Side-chain swaps in a nanobody against a bacterial PC4 domain protein

The target was a bacterial protein containing a transcriptional coactivator p15 (PC4) C-terminal domain. Its sequence, possibly one domain of the protein, was: MMNNTATKHEFACNAGKVTEYEVKKHIDTVMVGFRGFSKEVSIVKWNDKNPVFDIRAWRVSDRDGLQYPLRGITFSKEEFIKLREILNSIDVNCIDEYI

The nanobody began as: QWQLVESGGGLVQAGGSLRLSCTASGFTFRIAMMGWYRQTAGNEREWVAFINTRSDTEYADSVKGRFTISRDNAKNTVYLQMNSLKPEDTAVYYCAALTEWYVSEPLIRRLYWGQGTPVTVSS

The predicted pose of the binder on its target:
Amino acid sequence: MMNNTATKHEFACNAGKVTEYEVKKHIDTVMVGFRGFSKEVSIVKWNDKNPVFDIRAWRVSDRDGLQYPLRGITFSKEEFIKLREILNSIDVNCIDEYI
Amino acid sequence: QWQLVESGGGLVQAGGSLRLSCTASGFTFRIAMMGWYRQTAGNEREWVAFINTRSDTEYADSVKGRFTISRDNAKNTVYLQMNSLKPEDTAVYYCAALTEWYVSEPLIRRLYWGQGTPVTVSS
């Protein structure tokens, strides 16, 4: 009988702790790289904490074909709203001088 | 239901060439990243090559300069041209797709493999 918690994924971290996560909502994909690498914008529940906005790299493993989280950053709702305002204020015509 | 069907495998002498094909159905091919893996008995599946939606390519070090991956979006087909074949290239070759399988499980991208086509390179 399949476990109803199969949507939760576990992996070992540097401290030997198992980190659980559940993707509550996929918002959109920023990029897809080679060999299963991608950068995603999502709402994620980490362990037993309340869901948060999350911008993060992910890897689909060559071994099992399943997706695992890499480095990223989380935002509260208020923080994400502010981030959106900041990003929308950027004049993309002027950023080339810094890149 | 999606499918990946490989063809073109067979027996070839060392130094020879083969062209593998993989025809895809049941998903939008032009937006999928496609690739090839291979596997020998008793070993894990090994990545060989990948091609993205813009036809940029990447290869495993063991095949660089000898193998070329390409795609034909009009035919929903990905190819692997294998030149200068060595006995060490003997394996079952699998077509692979990295797709976003519709949003019933958000953020789950999956890597899928076909049934494989065997390649034997004799010395």

The site combined strand residues of the target, including His26, Thr29, Glu40 and Val60, with loops at Gly33 to Gly36 and Asp62 to Asp64. Numbering is sequential along each chain and follows no antibody scheme. All structures and binding changes described here were predicted by a computational model, not observed.

The nanobody's CDR1 and CDR2 met target Phe34, its framework reached Arg35, Asp62 and Arg63, and CDR3 lay against the strands. Each round altered the best design so far, the incumbent, which stayed in place unless bettered.

Round 1 made Leu98→Asn + Arg109→Lys in CDR3. Leu98 had rested on target Val60, while Arg109 formed a salt bridge with Glu40, a hydrogen bond to Thr29 and a backbone hydrogen bond with Gln67. Predicted affinity decreased. No reliable pose emerged, but asparagine is more polar than leucine and lysine offers fewer hydrogen-bonding directions than arginine, so either could have been responsible.

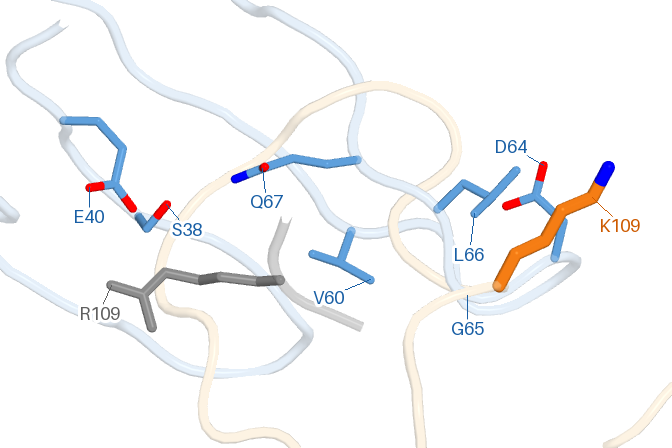
Arg109→Lys on the incumbent's pose, with the old side chain gray, the new one orange, and target residues, including Ser38, Glu40 and Gln67, blue. In every panel, a dashed line is a polar contact in that particular model; a bond that most other predictions lack is treated as absent in the text.

Round 2 tried Glu100→Tyr at a CDR3 position without lasting target contact. The variant was expected to be a weaker binder. It could not be placed with confidence, and the contacts offered no explanation.

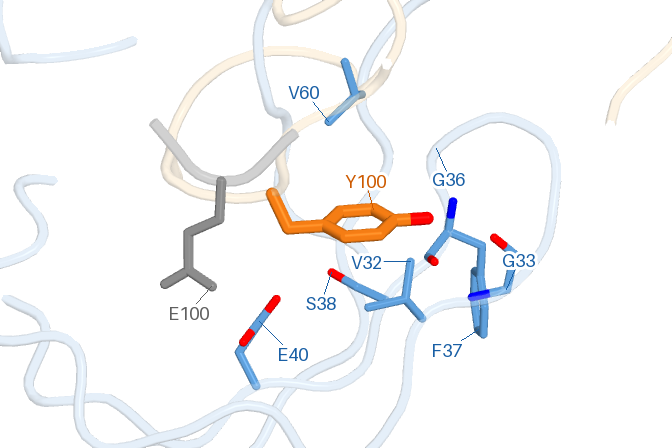
Glu100→Tyr overlaid near target Val32, Ser38 and Glu40.

In round 3, Asn52→Trp replaced a CDR2 residue that grazed target Phe34. The swap was predicted to be deleterious. The new contacts were uncertain, though an indole ring may have been too bulky beside that loop.

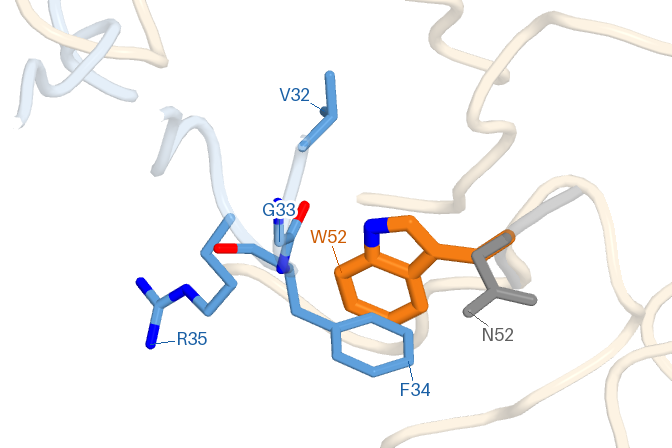
Asn52→Trp overlaid beside target Phe34 and Arg35.

Round 4 combined Asn52→Phe + Glu100→Gln, changing the same neighbour of target Phe34 and the unengaged glutamate. The nanobody was less likely to bind, by the model, and had no dependable pose. A second aromatic at position 52 was consistent with crowding, although the lost charge might also have mattered.

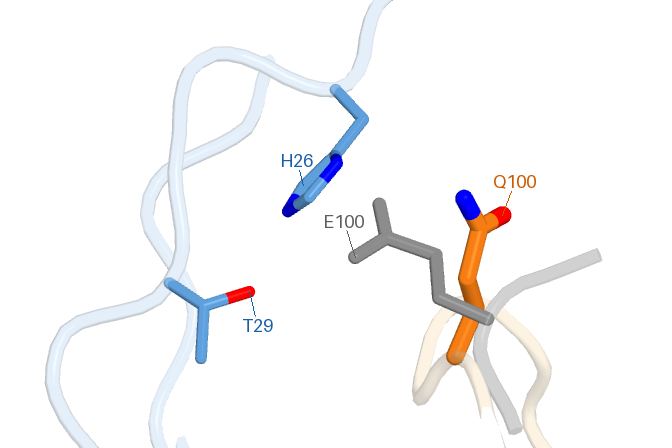
Glu100→Gln overlaid near target His26 and Thr29.

Round 5 introduced Asn52→Asp + Arg110→Ile. Asn52 had brushed target Phe34, and Arg110 in CDR3 had lain against Leu66. Predicted affinity fell, and the geometry was unresolved. Since aspartate matches asparagine in size, its charge or the loss of arginine's long side chain was a likelier cause than crowding at position 52.

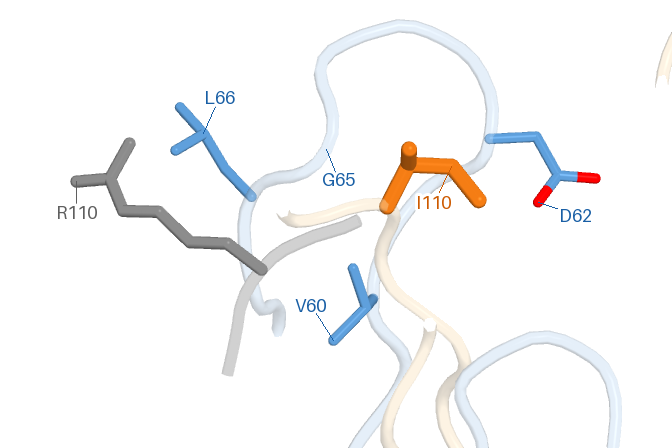
Arg110→Ile overlaid near target Gly65 and Leu66.

Round 6 made Glu105→Gln at a CDR3 position with no persistent partner. The variant was expected to be a stronger binder and became the incumbent. Gln105 made no steady contact either, and binder Leu107 lost its packing against target Val23. Removing a negative charge may have helped, but the contacts did not account for the gain.

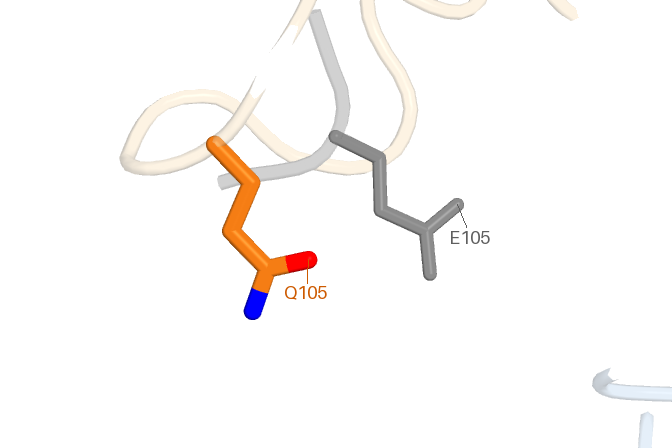
Glu105→Gln, with no target residue near enough to draw.

Round 7 tested Trp101→Phe + Arg110→Trp in CDR3. Trp101 had no stable contact, whereas Arg110 now hydrogen-bonded to the backbone of target Gly65 besides touching Leu66. Predicted affinity decreased sharply. No trustworthy complex resulted; a rigid indole may have substituted poorly for arginine, or Trp101 may have supported the loop internally.

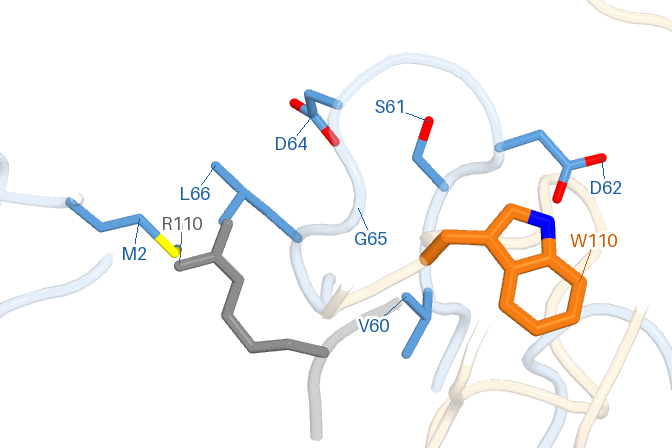
Arg110→Trp overlaid near target Asp64, Gly65 and Leu66.

Round 8 paired Val103→Glu + Pro106→Ala, also in CDR3. Val103 had lacked a steady partner, and Pro106 had rested on target Val23. The pair was predicted to be strongly beneficial and was carried forward. Ala106 kept the Val23 contact, while Glu103 skimmed target Asn4, Thr5 and Ala6. Nearby, binder Tyr102 gained packing and a hydrogen bond with target His26, and Gln105 gained a hydrogen bond to target Lys25. Releasing proline's backbone constraint may have let the loop settle along this strand, but neither swap was tested alone.

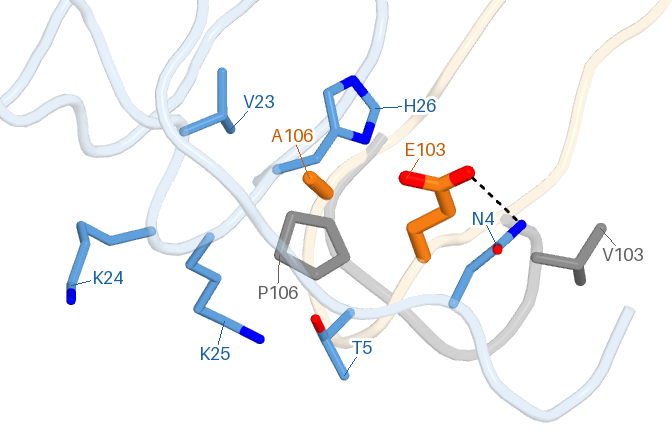
Val103→Glu + Pro106→Ala with target Asn4, Thr5, Val23, Lys25 and His26.

Round 9 made Phe50→Ile + Arg110→Lys. Phe50 in CDR2 had packed against target Phe34 and Arg35, and Arg110 against Leu66. The variant was much less likely to bind, by the model. Its placement was uncertain, but an aromatic ring suits both phenyl and guanidinium neighbours, so losing it was one plausible cause.

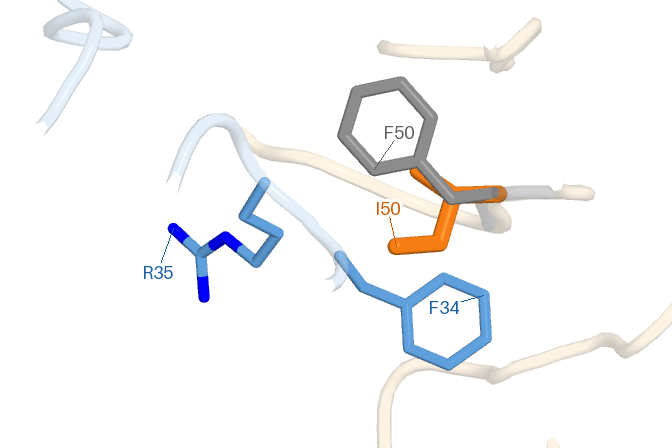
Phe50→Ile overlaid beside target Phe34 and Arg35.

Round 10 tried Ala32→Tyr at a CDR1 position that made no regular contact. Predicted affinity dropped steeply. With no credible pose, the cause was unclear; the larger ring may have fitted poorly into CDR1 as it then stood.

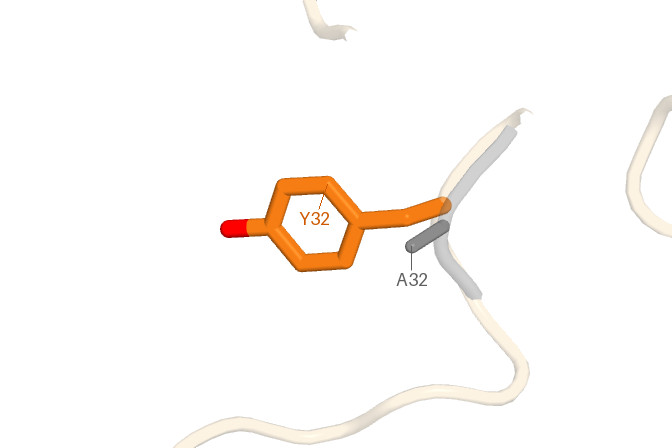
Ala32→Tyr overlaid on the incumbent, with no target residue close enough to show.

In round 11, Leu98→Tyr + Arg109→Ser replaced the leucine lying on target Gly36 and Val60 and the arginine bonded to Thr29 and Glu40. A far weaker binder was expected. Although the new contacts could not be assigned, serine cannot form a salt bridge, and tyrosine may have overfilled the leucine's space.

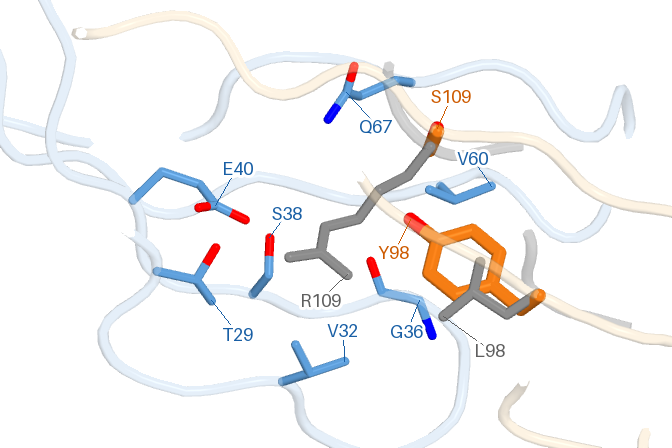
Leu98→Tyr + Arg109→Ser overlaid near target Thr29, Gly36, Glu40 and Val60.

Round 12 combined Glu58→Phe + Leu111→Tyr. Glu58 in CDR2 had touched target Phe34, while Leu111 in CDR3 met Gly65 through packing and a backbone hydrogen bond. The pair was predicted to be highly deleterious and gave no settled pose. Either new ring could have disturbed the fit against its target loop.

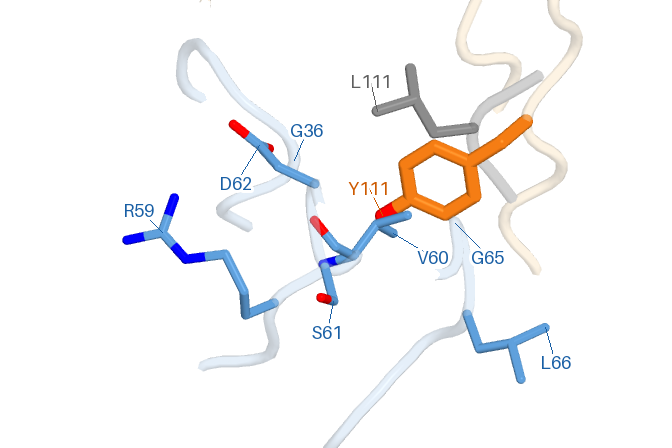
Leu111→Tyr overlaid near target Val60, Asp62 and Gly65.

Round 13 introduced Gln105→Asp + Arg109→Tyr. Gln105 had packed against and hydrogen-bonded to target Lys25, pairing backbones with His26, while Arg109 held Thr29 and Glu40. Predicted affinity decreased greatly. The interface was undefined, but tyrosine lacks the charge that complemented Glu40, and aspartate may have been too short to replace glutamine.

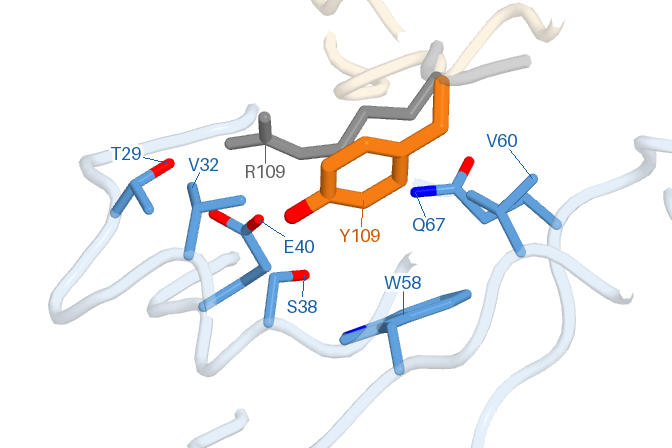
Arg109→Tyr overlaid near target Thr29, Ser38 and Glu40.

Round 14 tested Met33→Ile + Gln105→Asp. Met33 in CDR1 had lain over target Gly33 and Phe34, and Gln105 along Lys25 and His26. By the model, binding became far less likely, and no firm pose was found. The recurrence cast suspicion on Asp105, though branched isoleucine might equally have failed to follow methionine's flexible path.

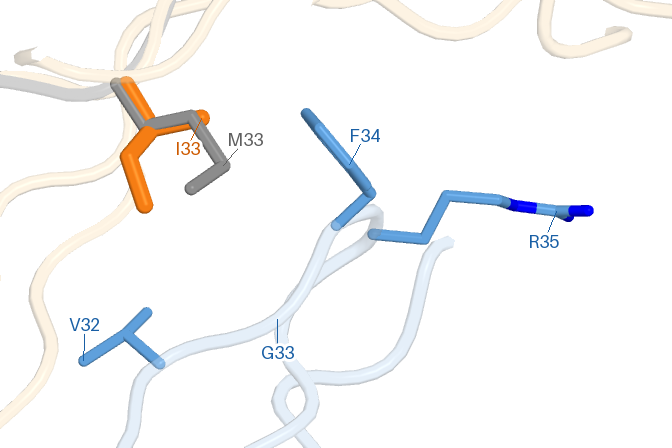
Met33→Ile overlaid beside target Val32, Gly33 and Phe34.

Round 15 made Glu58→Tyr + Tyr102→Pro, altering the residues that met target Phe34 and His26, respectively. The variant was expected to be a much weaker binder. Its arrangement was unresolved, but proline could not supply tyrosine's ring or hydroxyl and may have bent CDR3.

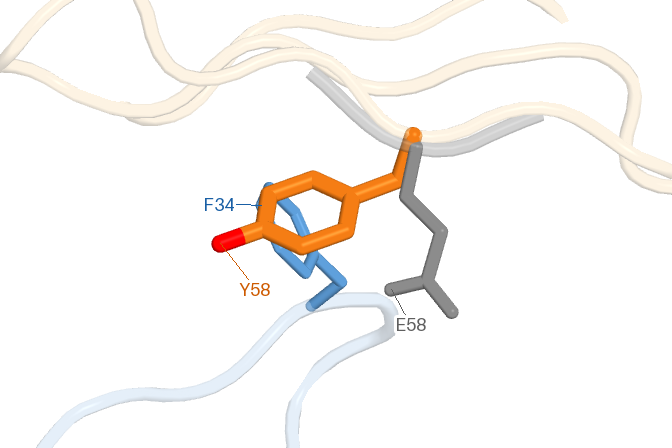
Glu58→Tyr overlaid beside target Phe34.

Round 16 changed that neighbour of target Phe34 alone, through Glu58→Leu. Predicted affinity fell markedly, with no reliable pose. As phenylalanine and tyrosine had also appeared here in unfavourable variants, the glutamate's charge or polarity may have mattered more than its packing contact suggested.

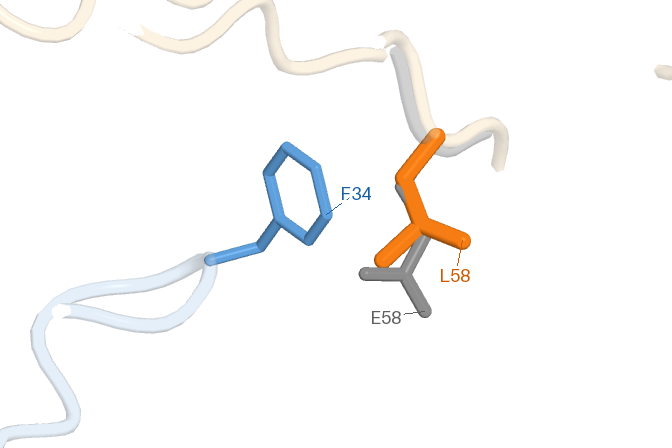
Glu58→Leu overlaid next to target Phe34.

Round 17 paired Trp101→His + Glu103→Gly. Trp101 had no lasting partner, and Glu103 only brushed target Asn4, Thr5 and Ala6. The swaps were predicted to be severely deleterious. The variant could not be confidently positioned, and such faint contacts did not explain the loss; a looser CDR3 was one possibility.

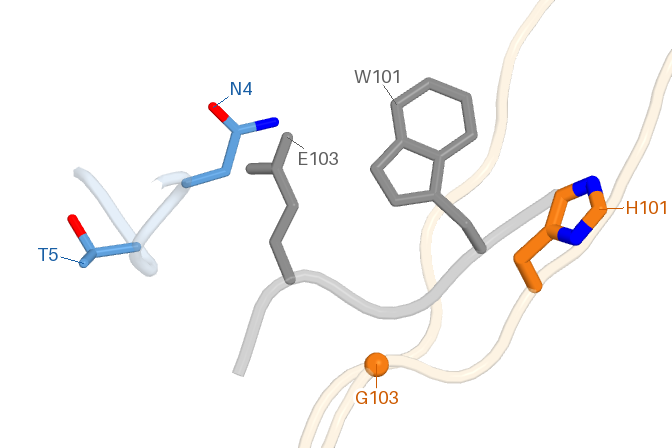
Trp101→His + Glu103→Gly overlaid near target Asn4 and Thr5.

Round 18 combined Phe29→Tyr + Ala32→Tyr at CDR1 positions that had made no steady contact. Predicted affinity increased, and the variant became the incumbent. Binder Tyr32 now lay against target Val32, and Asp56 in CDR2 gained packing with target Phe34, while Tyr29 remained unengaged. Ala32→Tyr alone had fared very poorly on the same background, so Tyr29 may have adjusted CDR1 to accommodate the ring. Phe29→Tyr was never tried by itself.

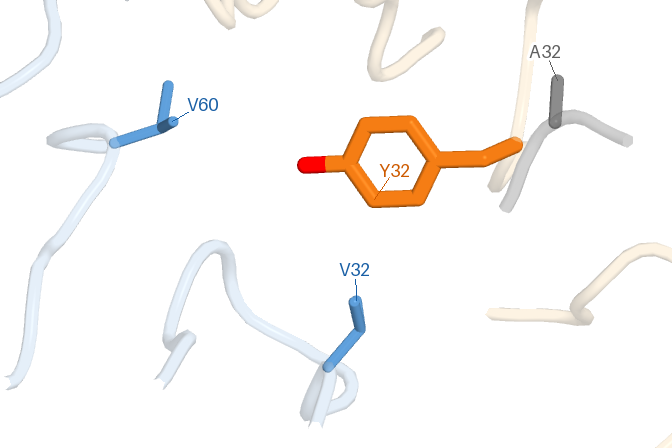
Ala32→Tyr with target Val32 and Val60.

Round 19 made Glu103→Ser + Leu111→Trp. Glu103 had grazed target Ala6, while Leu111 had packed against Asp62 and Gly65 and shared a backbone hydrogen bond with the latter. The variant was expected to be a weaker binder. Ser103 had no stable contact. Trp111 kept the leucine's contacts and added packing with target Arg35 and Val60 and a hydrogen bond to the Val60 backbone, but binder Leu98 lost touch with target Gly36. The indole may have displaced its neighbour, or losing Glu103 may have outweighed the added contacts.

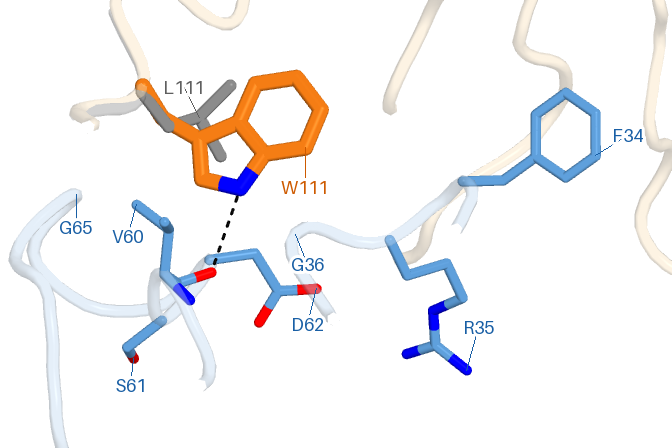
Leu111→Trp with target Arg35, Val60, Asp62 and Gly65.

The best design overall was that of round 18, carrying Phe29→Tyr + Ala32→Tyr + Val103→Glu + Glu105→Gln + Pro106→Ala. It had a confidently modelled interface and was expected to be a far stronger binder than the start. Its sequence was: QWQLVESGGGLVQAGGSLRLSCTASGFTYRIYMMGWYRQTAGNEREWVAFINTRSDTEYADSVKGRFTISRDNAKNTVYLQMNSLKPEDTAVYYCAALTEWYESQALIRRLYWGQGTPVTVSS

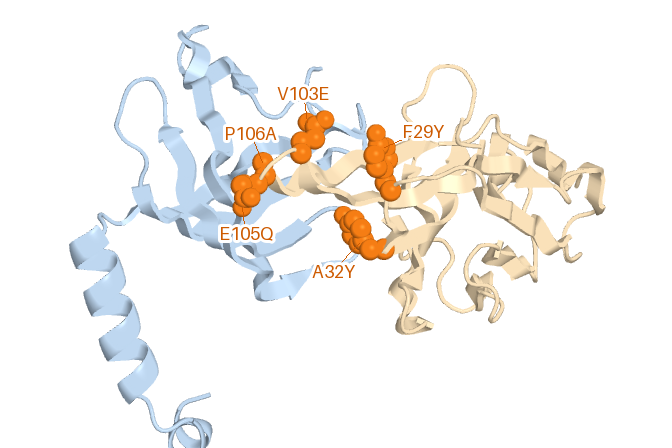
The whole final complex, with the target pale blue, the nanobody pale orange and side chains differing from the start as orange spheres.

Taken together, the predictions favoured a CDR3 that followed the target strand from Val23 to His26, with an aromatic hydrogen-bonding Tyr102, a neutral Gln105, and a small Ala106 accompanied by Glu103. They favoured a positive Arg109 reaching target Thr29, Ser38 and Glu40, a long Arg110 against Leu66, and moderately sized aliphatic residues at binder positions 98 and 111. Around target Val32 to Arg35, the preferred binder residues were flexible Met33, aromatic Phe50, compact Asn52, acidic Glu58, and Tyr32 together with Tyr29. Framework Trp47 met target Arg35, and Tyr37, Glu44 and Trp113 held the Asp62 to Gly65 stretch, though none was varied.

The clearest things to avoid, by the model, were tryptophan at binder position 52, leucine at 58, tyrosine at 100, and tyrosine at 32 without Tyr29. Most other preferences rested on paired swaps and were less certain. Neither added bulk nor added contact reliably raised predicted affinity.